# A helical minibinder against a DPANN ferredoxin

A surface made largely of alanine, proline and cysteine offers a binder few large side chains to grasp and few charges to pair with. Recognition must rely on close fit, exposed backbone and occasional polar groups. This is the problem posed by a site on a ferredoxin from the DPANN group, approached here with an 84-residue helical minibinder. Every structure and binding effect described is a computational prediction, not a measurement.

Target sequence: MTIKIQHDRPNCIGCAACAAVAPEFWSMHEDGKSDLKNAKPAANGGTELEIEEKDFELNKSAAEACPVNVIRVFKNGEKIV

Starting binder: SERARLRLDIVYFKEFARAIRRLMRKAGLEDDPDYVEELEEIESMIDEVEETFDETPVRVIRRRERRLRRRLVRLMRRVKRRLQ

At the outset, binder helix 1 lays Tyr12, Phe13, Glu15 and Phe16 across an alanine-rich patch that includes target Ala16, Ala17 and Ala20. From helix 3, Arg69 meets the same patch, while Met76, Arg77 and Lys80 address the target stretch from Glu64 to Asn69. Each round makes one or two replacements in the baseline, the best design so far.

## Helix 1 and the alanine patch

Once methionine is put in place of Glu15, the binder is predicted to grip the target more tightly than the starting design does. Both side chains pack against target Ala16. An alanine methyl cannot compensate a carboxylate for lost water, so an uncharged chain of similar reach plausibly suits it better. Met15 joins the baseline.

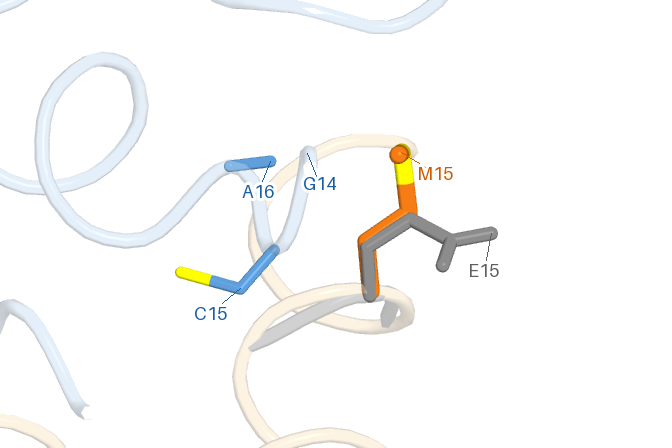
Methionine in place of Glu15 beside target Gly14, Cys15 and Ala16, with the old side chain gray, the new one orange and target residues blue. In every panel, a dashed line is a polar contact in that particular model; a bond that most other predictions lack is treated as absent in the text.

Round 2 puts glutamate in place of Asp9 and leucine in place of Tyr12: predicted binding falls far below the baseline. Position 9 only grazes target Pro23 in either form. Tyr12 spans target Ala16, Ala19, Ala20 and Met28 and hydrogen-bonds to the Met28 backbone, whereas leucine reaches just Ala19 and Ala20. The lost ring is the likelier cause, although the pairing prevents proof.

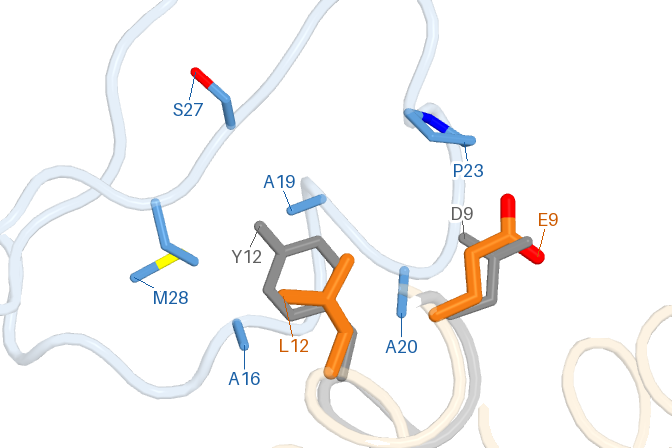
Leucine in place of Tyr12 and glutamate in place of Asp9, with target Ala16, Ala19, Ala20, Pro23 and Met28.

For leucine in place of Tyr12 together with glutamate in place of Arg77, the computed verdict is a large loss of affinity. No reliable bound arrangement emerges. Besides removing the ring, this pair turns the salt-bridge partner of target Glu64 into a like charge, and either change could be responsible.

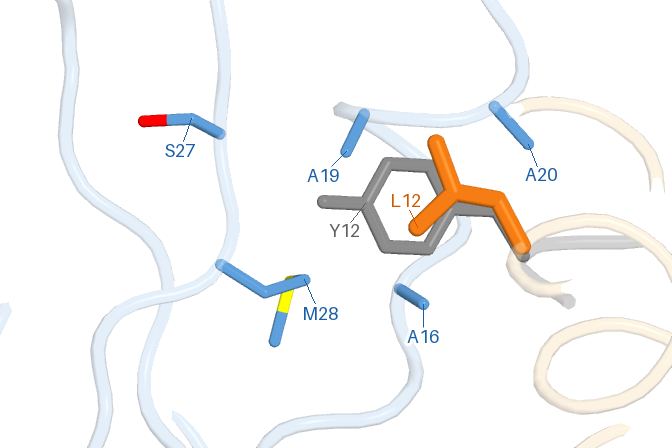
Leucine in place of Tyr12, with target Ala16, Ala19, Ala20, Ser27 and Met28.

With methionine in place of Tyr12 and leucine in place of Met15, the binder is expected to bind far less tightly. Met12 reaches target Ala19, Ala20 and Met28 but gives up Ala16 and the hydrogen bond. Leu15 still touches target Ala16. A new salt bridge from binder Arg5 to target Glu24 does not rescue the pair.

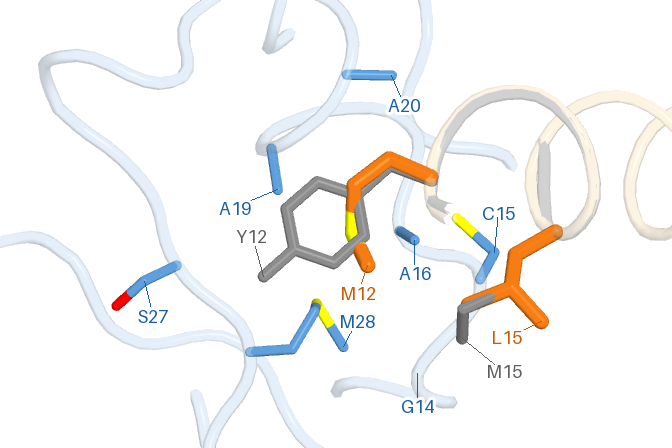
Methionine in place of Tyr12 and leucine in place of Met15, with target Ala16, Ala19, Ala20 and Met28.

## Charged and aromatic contacts on helices 3 and 1

Once lysine stands in place of Arg77, the modelled grip is tighter than the baseline's. The salt bridge to target Glu64 survives, and lysine also packs against that residue. Its slender chain may lie along the glutamate more comfortably while delivering the same charge. Lys77 is carried forward.

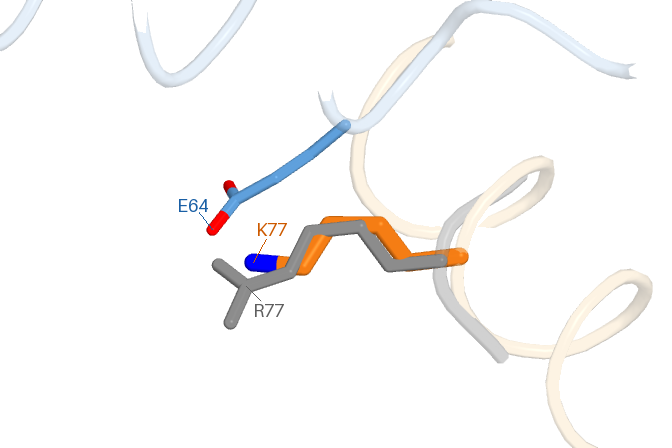
Lysine in place of Arg77, with target Glu64.

Round 6 brings leucine in place of Phe13 and isoleucine in place of Met15: predicted binding drops sharply. Phenylalanine rests on target Ala20, which leucine scarcely reaches. Ile15 keeps contact with target Ala16, but binder Tyr12 leaves that alanine and picks up target Ser27. Shorter reach at 13 and branching at 15 may both disturb the fit.

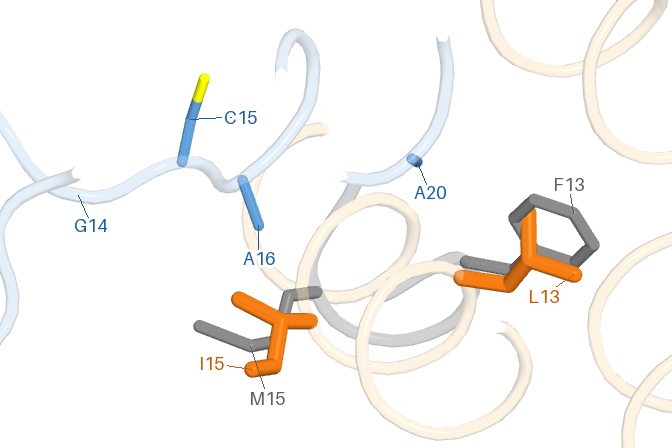
Leucine in place of Phe13 and isoleucine in place of Met15, with target Gly14, Cys15, Ala16 and Ala20.

Phenylalanine in place of Tyr12, combined with leucine in place of Lys80, reads in the prediction as a severe loss of affinity. The complex cannot be placed with confidence. Lys80 ordinarily packs on target Pro67 and hydrogen-bonds to Asn69 and the backbone of Glu64 and Cys66. Leucine cannot make those bonds, and phenylalanine lacks the tyrosine hydroxyl, so two polar attachments go at once.

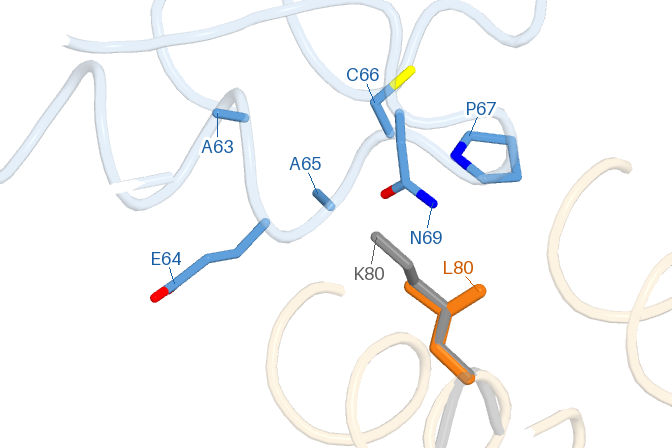
Leucine in place of Lys80, laid onto the earlier design's pose, with target Glu64, Cys66, Pro67 and Asn69.

With tryptophan in place of Arg69, much weaker binding is expected. Arginine hydrogen-bonds to the backbone of target Ala20 and packs against Ala20 and Val21, while the variant finds no dependable pose. A rigid indole probably cannot follow the path by which a flexible donor reaches that backbone. The baseline keeps Arg69.

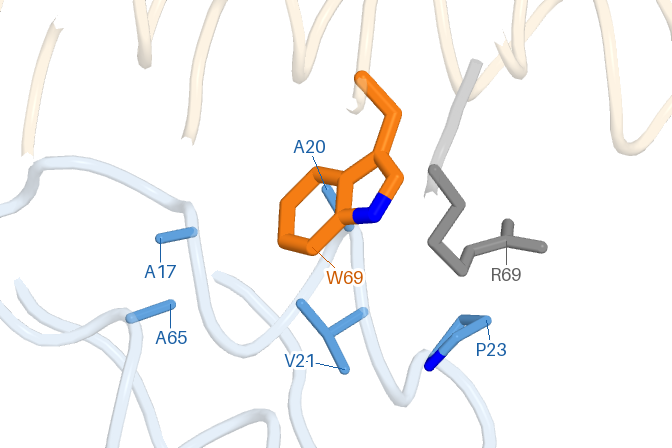
Tryptophan in place of Arg69, with target Ala17, Ala20, Val21, Pro23 and Ala65.

## The edge around target Cys15

Once methionine is in place of Phe16 and arginine in place of Glu51, the binder is predicted to hold the target more tightly than the baseline does. Position 51, on helix 2, makes no lasting target contact in either form. Phe16 lies on target Ala17 and Ala20; Met16 lies on Ala16 and Ala17 and forms a backbone-to-backbone hydrogen bond with target Cys15.

The interface adjusts around it. Binder Met15 gains target Met28, and binder Met76 trades target Ala65 for Cys15. Binder Tyr12 loses its hydrogen bond, and Arg69 its packing on target Val21. A pliable side chain may let helix 1 settle closer, though a long-range charge effect from Arg51 cannot be excluded. Both replacements enter the baseline.

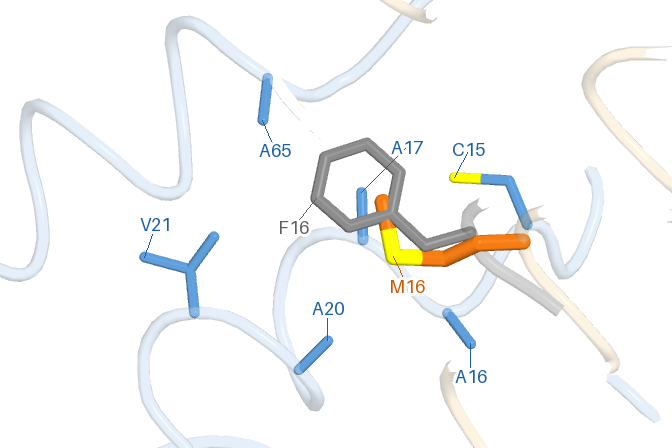
Methionine in place of Phe16, with target Cys15, Ala16, Ala17 and Ala20.

Round 10 sets asparagine in place of the binder's Ala19: predicted binding is far down on the baseline. Asparagine retains the packing on target Cys15 and adds a hydrogen bond to the backbone of target Gly14. However, binder Met16 loses its backbone bond and Tyr12 its contact with target Ala16. The larger residue seems to prop the helix away, costing more than its new bond returns.

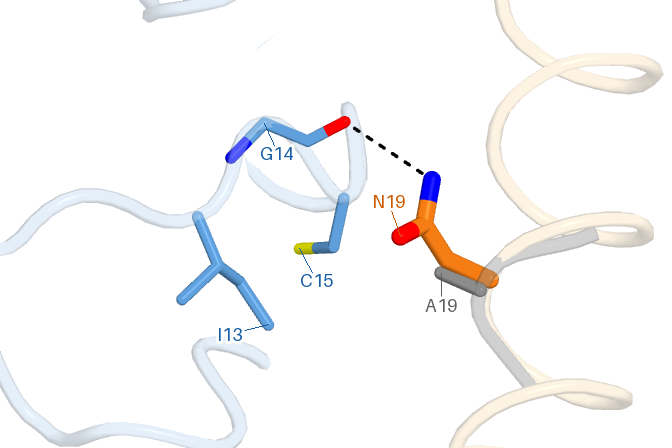
Asparagine in place of binder Ala19, with target Ile13, Gly14 and Cys15.

## The rim and the Pro67 loop

Leucine in place of Arg5 probably makes no real difference to computed affinity. Arginine only brushes target Glu24, and leucine has no persistent partner, so there appears to be little to lose on this rim of helix 1. Arg5 stays.

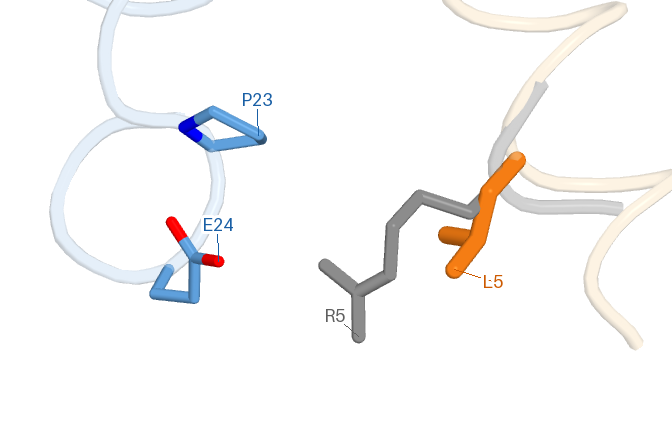
Leucine in place of Arg5, with target Pro23 and Glu24.

With tryptophan in place of Lys80, the binder is expected to bind far more weakly. The indole packs on target Ile13, Pro67 and Val68 and hydrogen-bonds to the Pro67 backbone, but lysine's bonds to Glu64, Cys66 and Asn69 vanish. Binder Arg5 and Arg69 gain packing, while Tyr12 and Met15 leave target Ala16 and Met16 loses its backbone bond. The loop apparently suits a compact ammonium group, and a ring here seems to shift the whole binder.

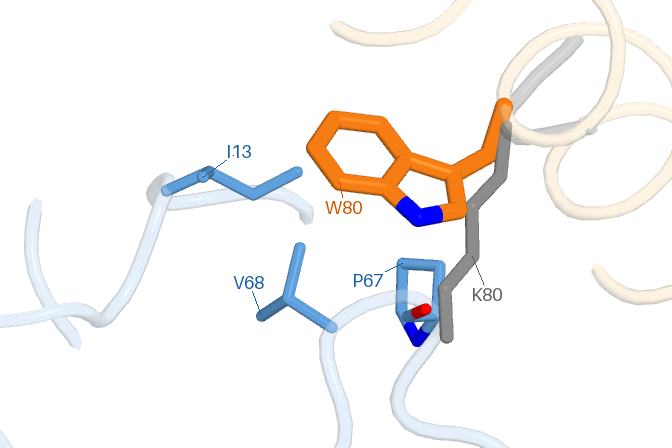
Tryptophan in place of Lys80, the old binder laid onto the new pose, with target Ile13, Pro67 and Val68.

## Position 15 and the loop opposite helix 3

Once tyrosine is put in place of Met15, the predicted grip is looser than the baseline's. Both residues pack against target Ala16 and Met28, so the contacts do not explain the loss. A rigid ring may simply conform less well. Met15 is retained.

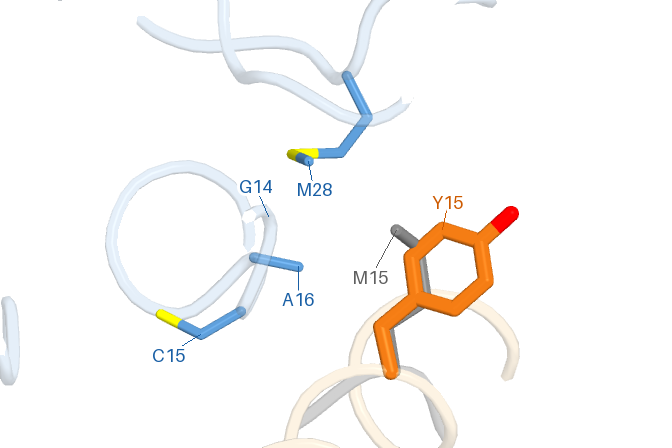
Tyrosine in place of Met15, with target Gly14, Cys15, Ala16 and Met28.

Round 14 places phenylalanine in place of Lys80: predicted binding declines steeply. The ring packs on target Pro67 and Val68 but donates no hydrogen bonds. Binder Lys77 exchanges its packing on target Glu64 for a bond to that residue's backbone, Leu23 leaves target Pro67, and Met16 loses its bond to target Cys15. As with tryptophan, nonpolar contact seems a poor substitute for lysine's polar network.

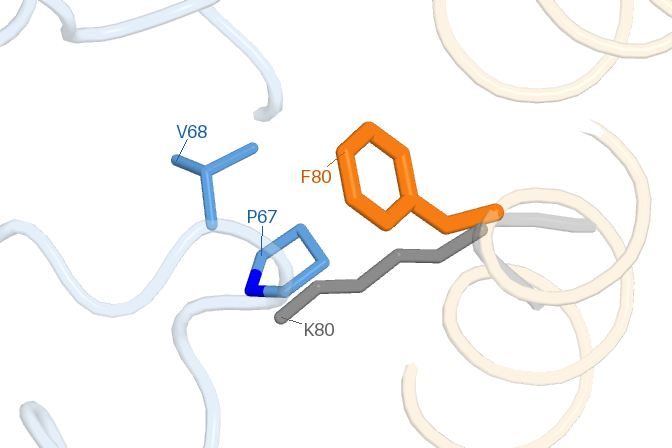
Phenylalanine in place of Lys80, the old binder laid onto the new pose, with target Pro67 and Val68.

## From the outer surface to the contact face

For glutamate in place of Asp34, the prediction is essentially unchanged affinity. This helix 2 position makes no sustained contact with the target in either form, and the charge is conserved. The baseline keeps Asp34.

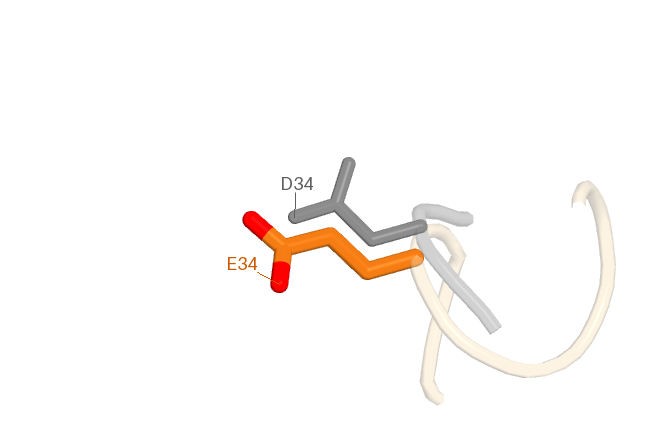
Glutamate in place of Asp34, with no target residue near enough to draw.

With valine in place of Asp9, the binder is expected to bind about as tightly as before. Both merely skim target Pro23, and Asp9 remains. Tolerance of so different a side chain supports the suspicion that the loss in round 2 came from position 12.

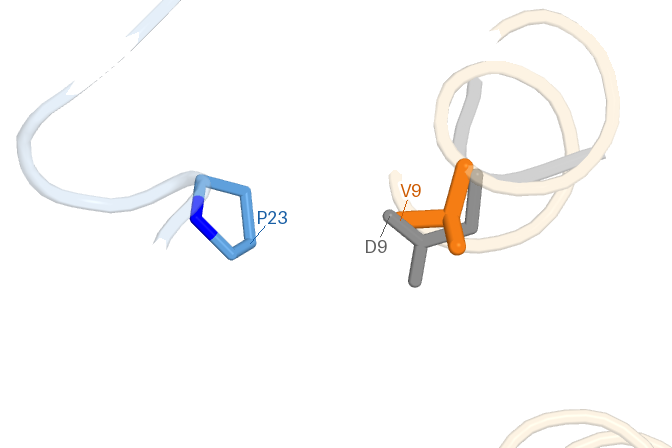
Valine in place of Asp9, with target Pro23.

Once valine stands in place of Met15, the modelled grip is far looser than the baseline's. Valine touches target Ala16 but falls short of Met28; binder Tyr12 also loses target Ala16, and Met16 its backbone bond. Nonpolar character alone is evidently insufficient. Taken together, the variants at 15 suggest a need for a long, unbranched, uncharged chain.

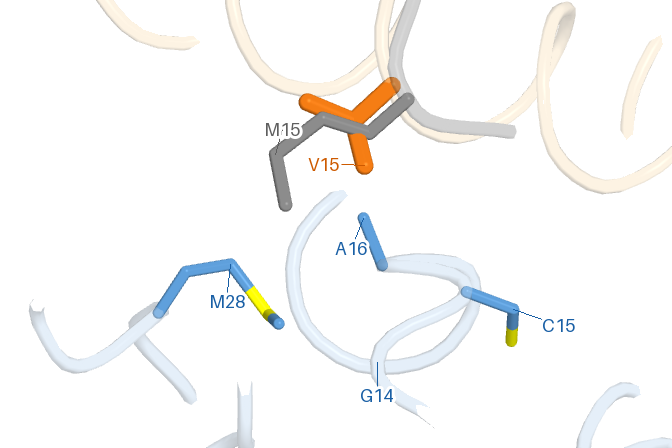
Valine in place of Met15, with target Gly14, Cys15, Ala16 and Met28.

Round 18 combines histidine in place of Lys77 with phenylalanine in place of Lys80: predicted binding falls far below the baseline. No credible pose remains. Histidine, shorter and mostly neutral, is an unlikely salt-bridge partner for target Glu64. Phe80 alone is already heavily penalized but still yields a pose, which hints that histidine adds to the damage.

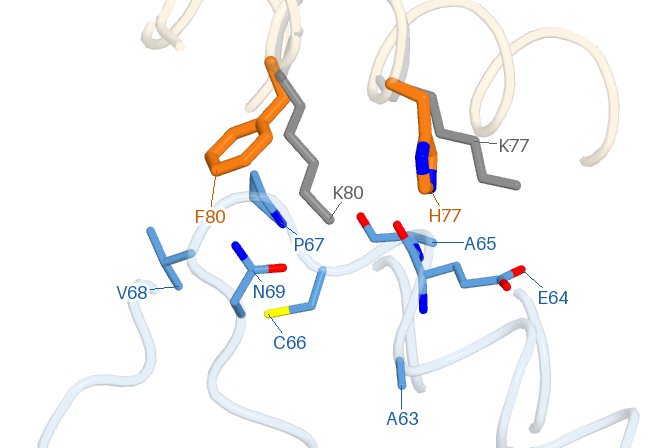
Histidine in place of Lys77 and phenylalanine in place of Lys80, laid onto the earlier design's pose, with target Glu64, Cys66, Pro67 and Asn69.

## What the site asks of a binder

The best design is that of round 9, carrying Met15, Met16, Arg51 and Lys77. It is predicted to bind far better than the start, through a confidently modelled interface.

Final binder: SERARLRLDIVYFKMMARAIRRLMRKAGLEDDPDYVEELEEIESMIDEVERTFDETPVRVIRRRERRLRRRLVRLMKRVKRRLQ

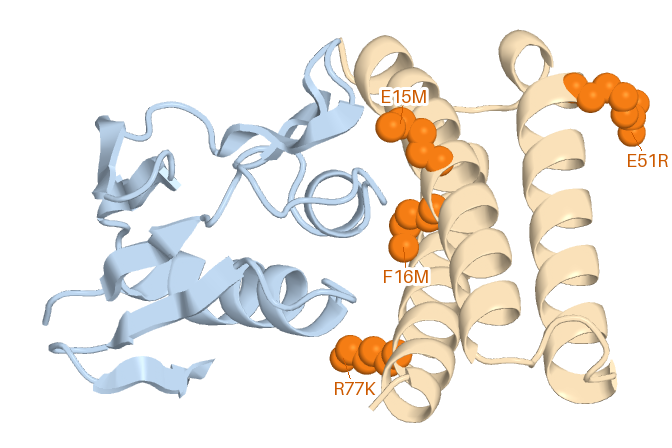
The whole final complex, target pale blue and binder pale orange, with side chains that differ from the start as orange spheres.

On helix 1, the predictions favor nonpolar side chains that follow the alanine patch closely: methionine at 15, probably methionine at 16, and a small residue at 19 where the helix approaches target Cys15. Tyr12 and Phe13 appear worth keeping, although neither is replaced on its own. Binder Leu23 and Met76, both untested, cover target Pro67.

On helix 3, they favor long, flexible, positively charged donors: Arg69 for the backbone of target Ala20, Lys77 for Glu64, and Lys80 for the backbone of Glu64 and Cys66 and for Asn69. Binder positions 5, 9 and 34 tolerate the single replacements tried without predicted benefit.

The predictions argue against rings at 69 and 80, against acidic, branched or aromatic residues at 15, and against added bulk at 19. At this site, a new contact is unlikely to pay if it displaces the close packing and backbone hydrogen bonds already in place.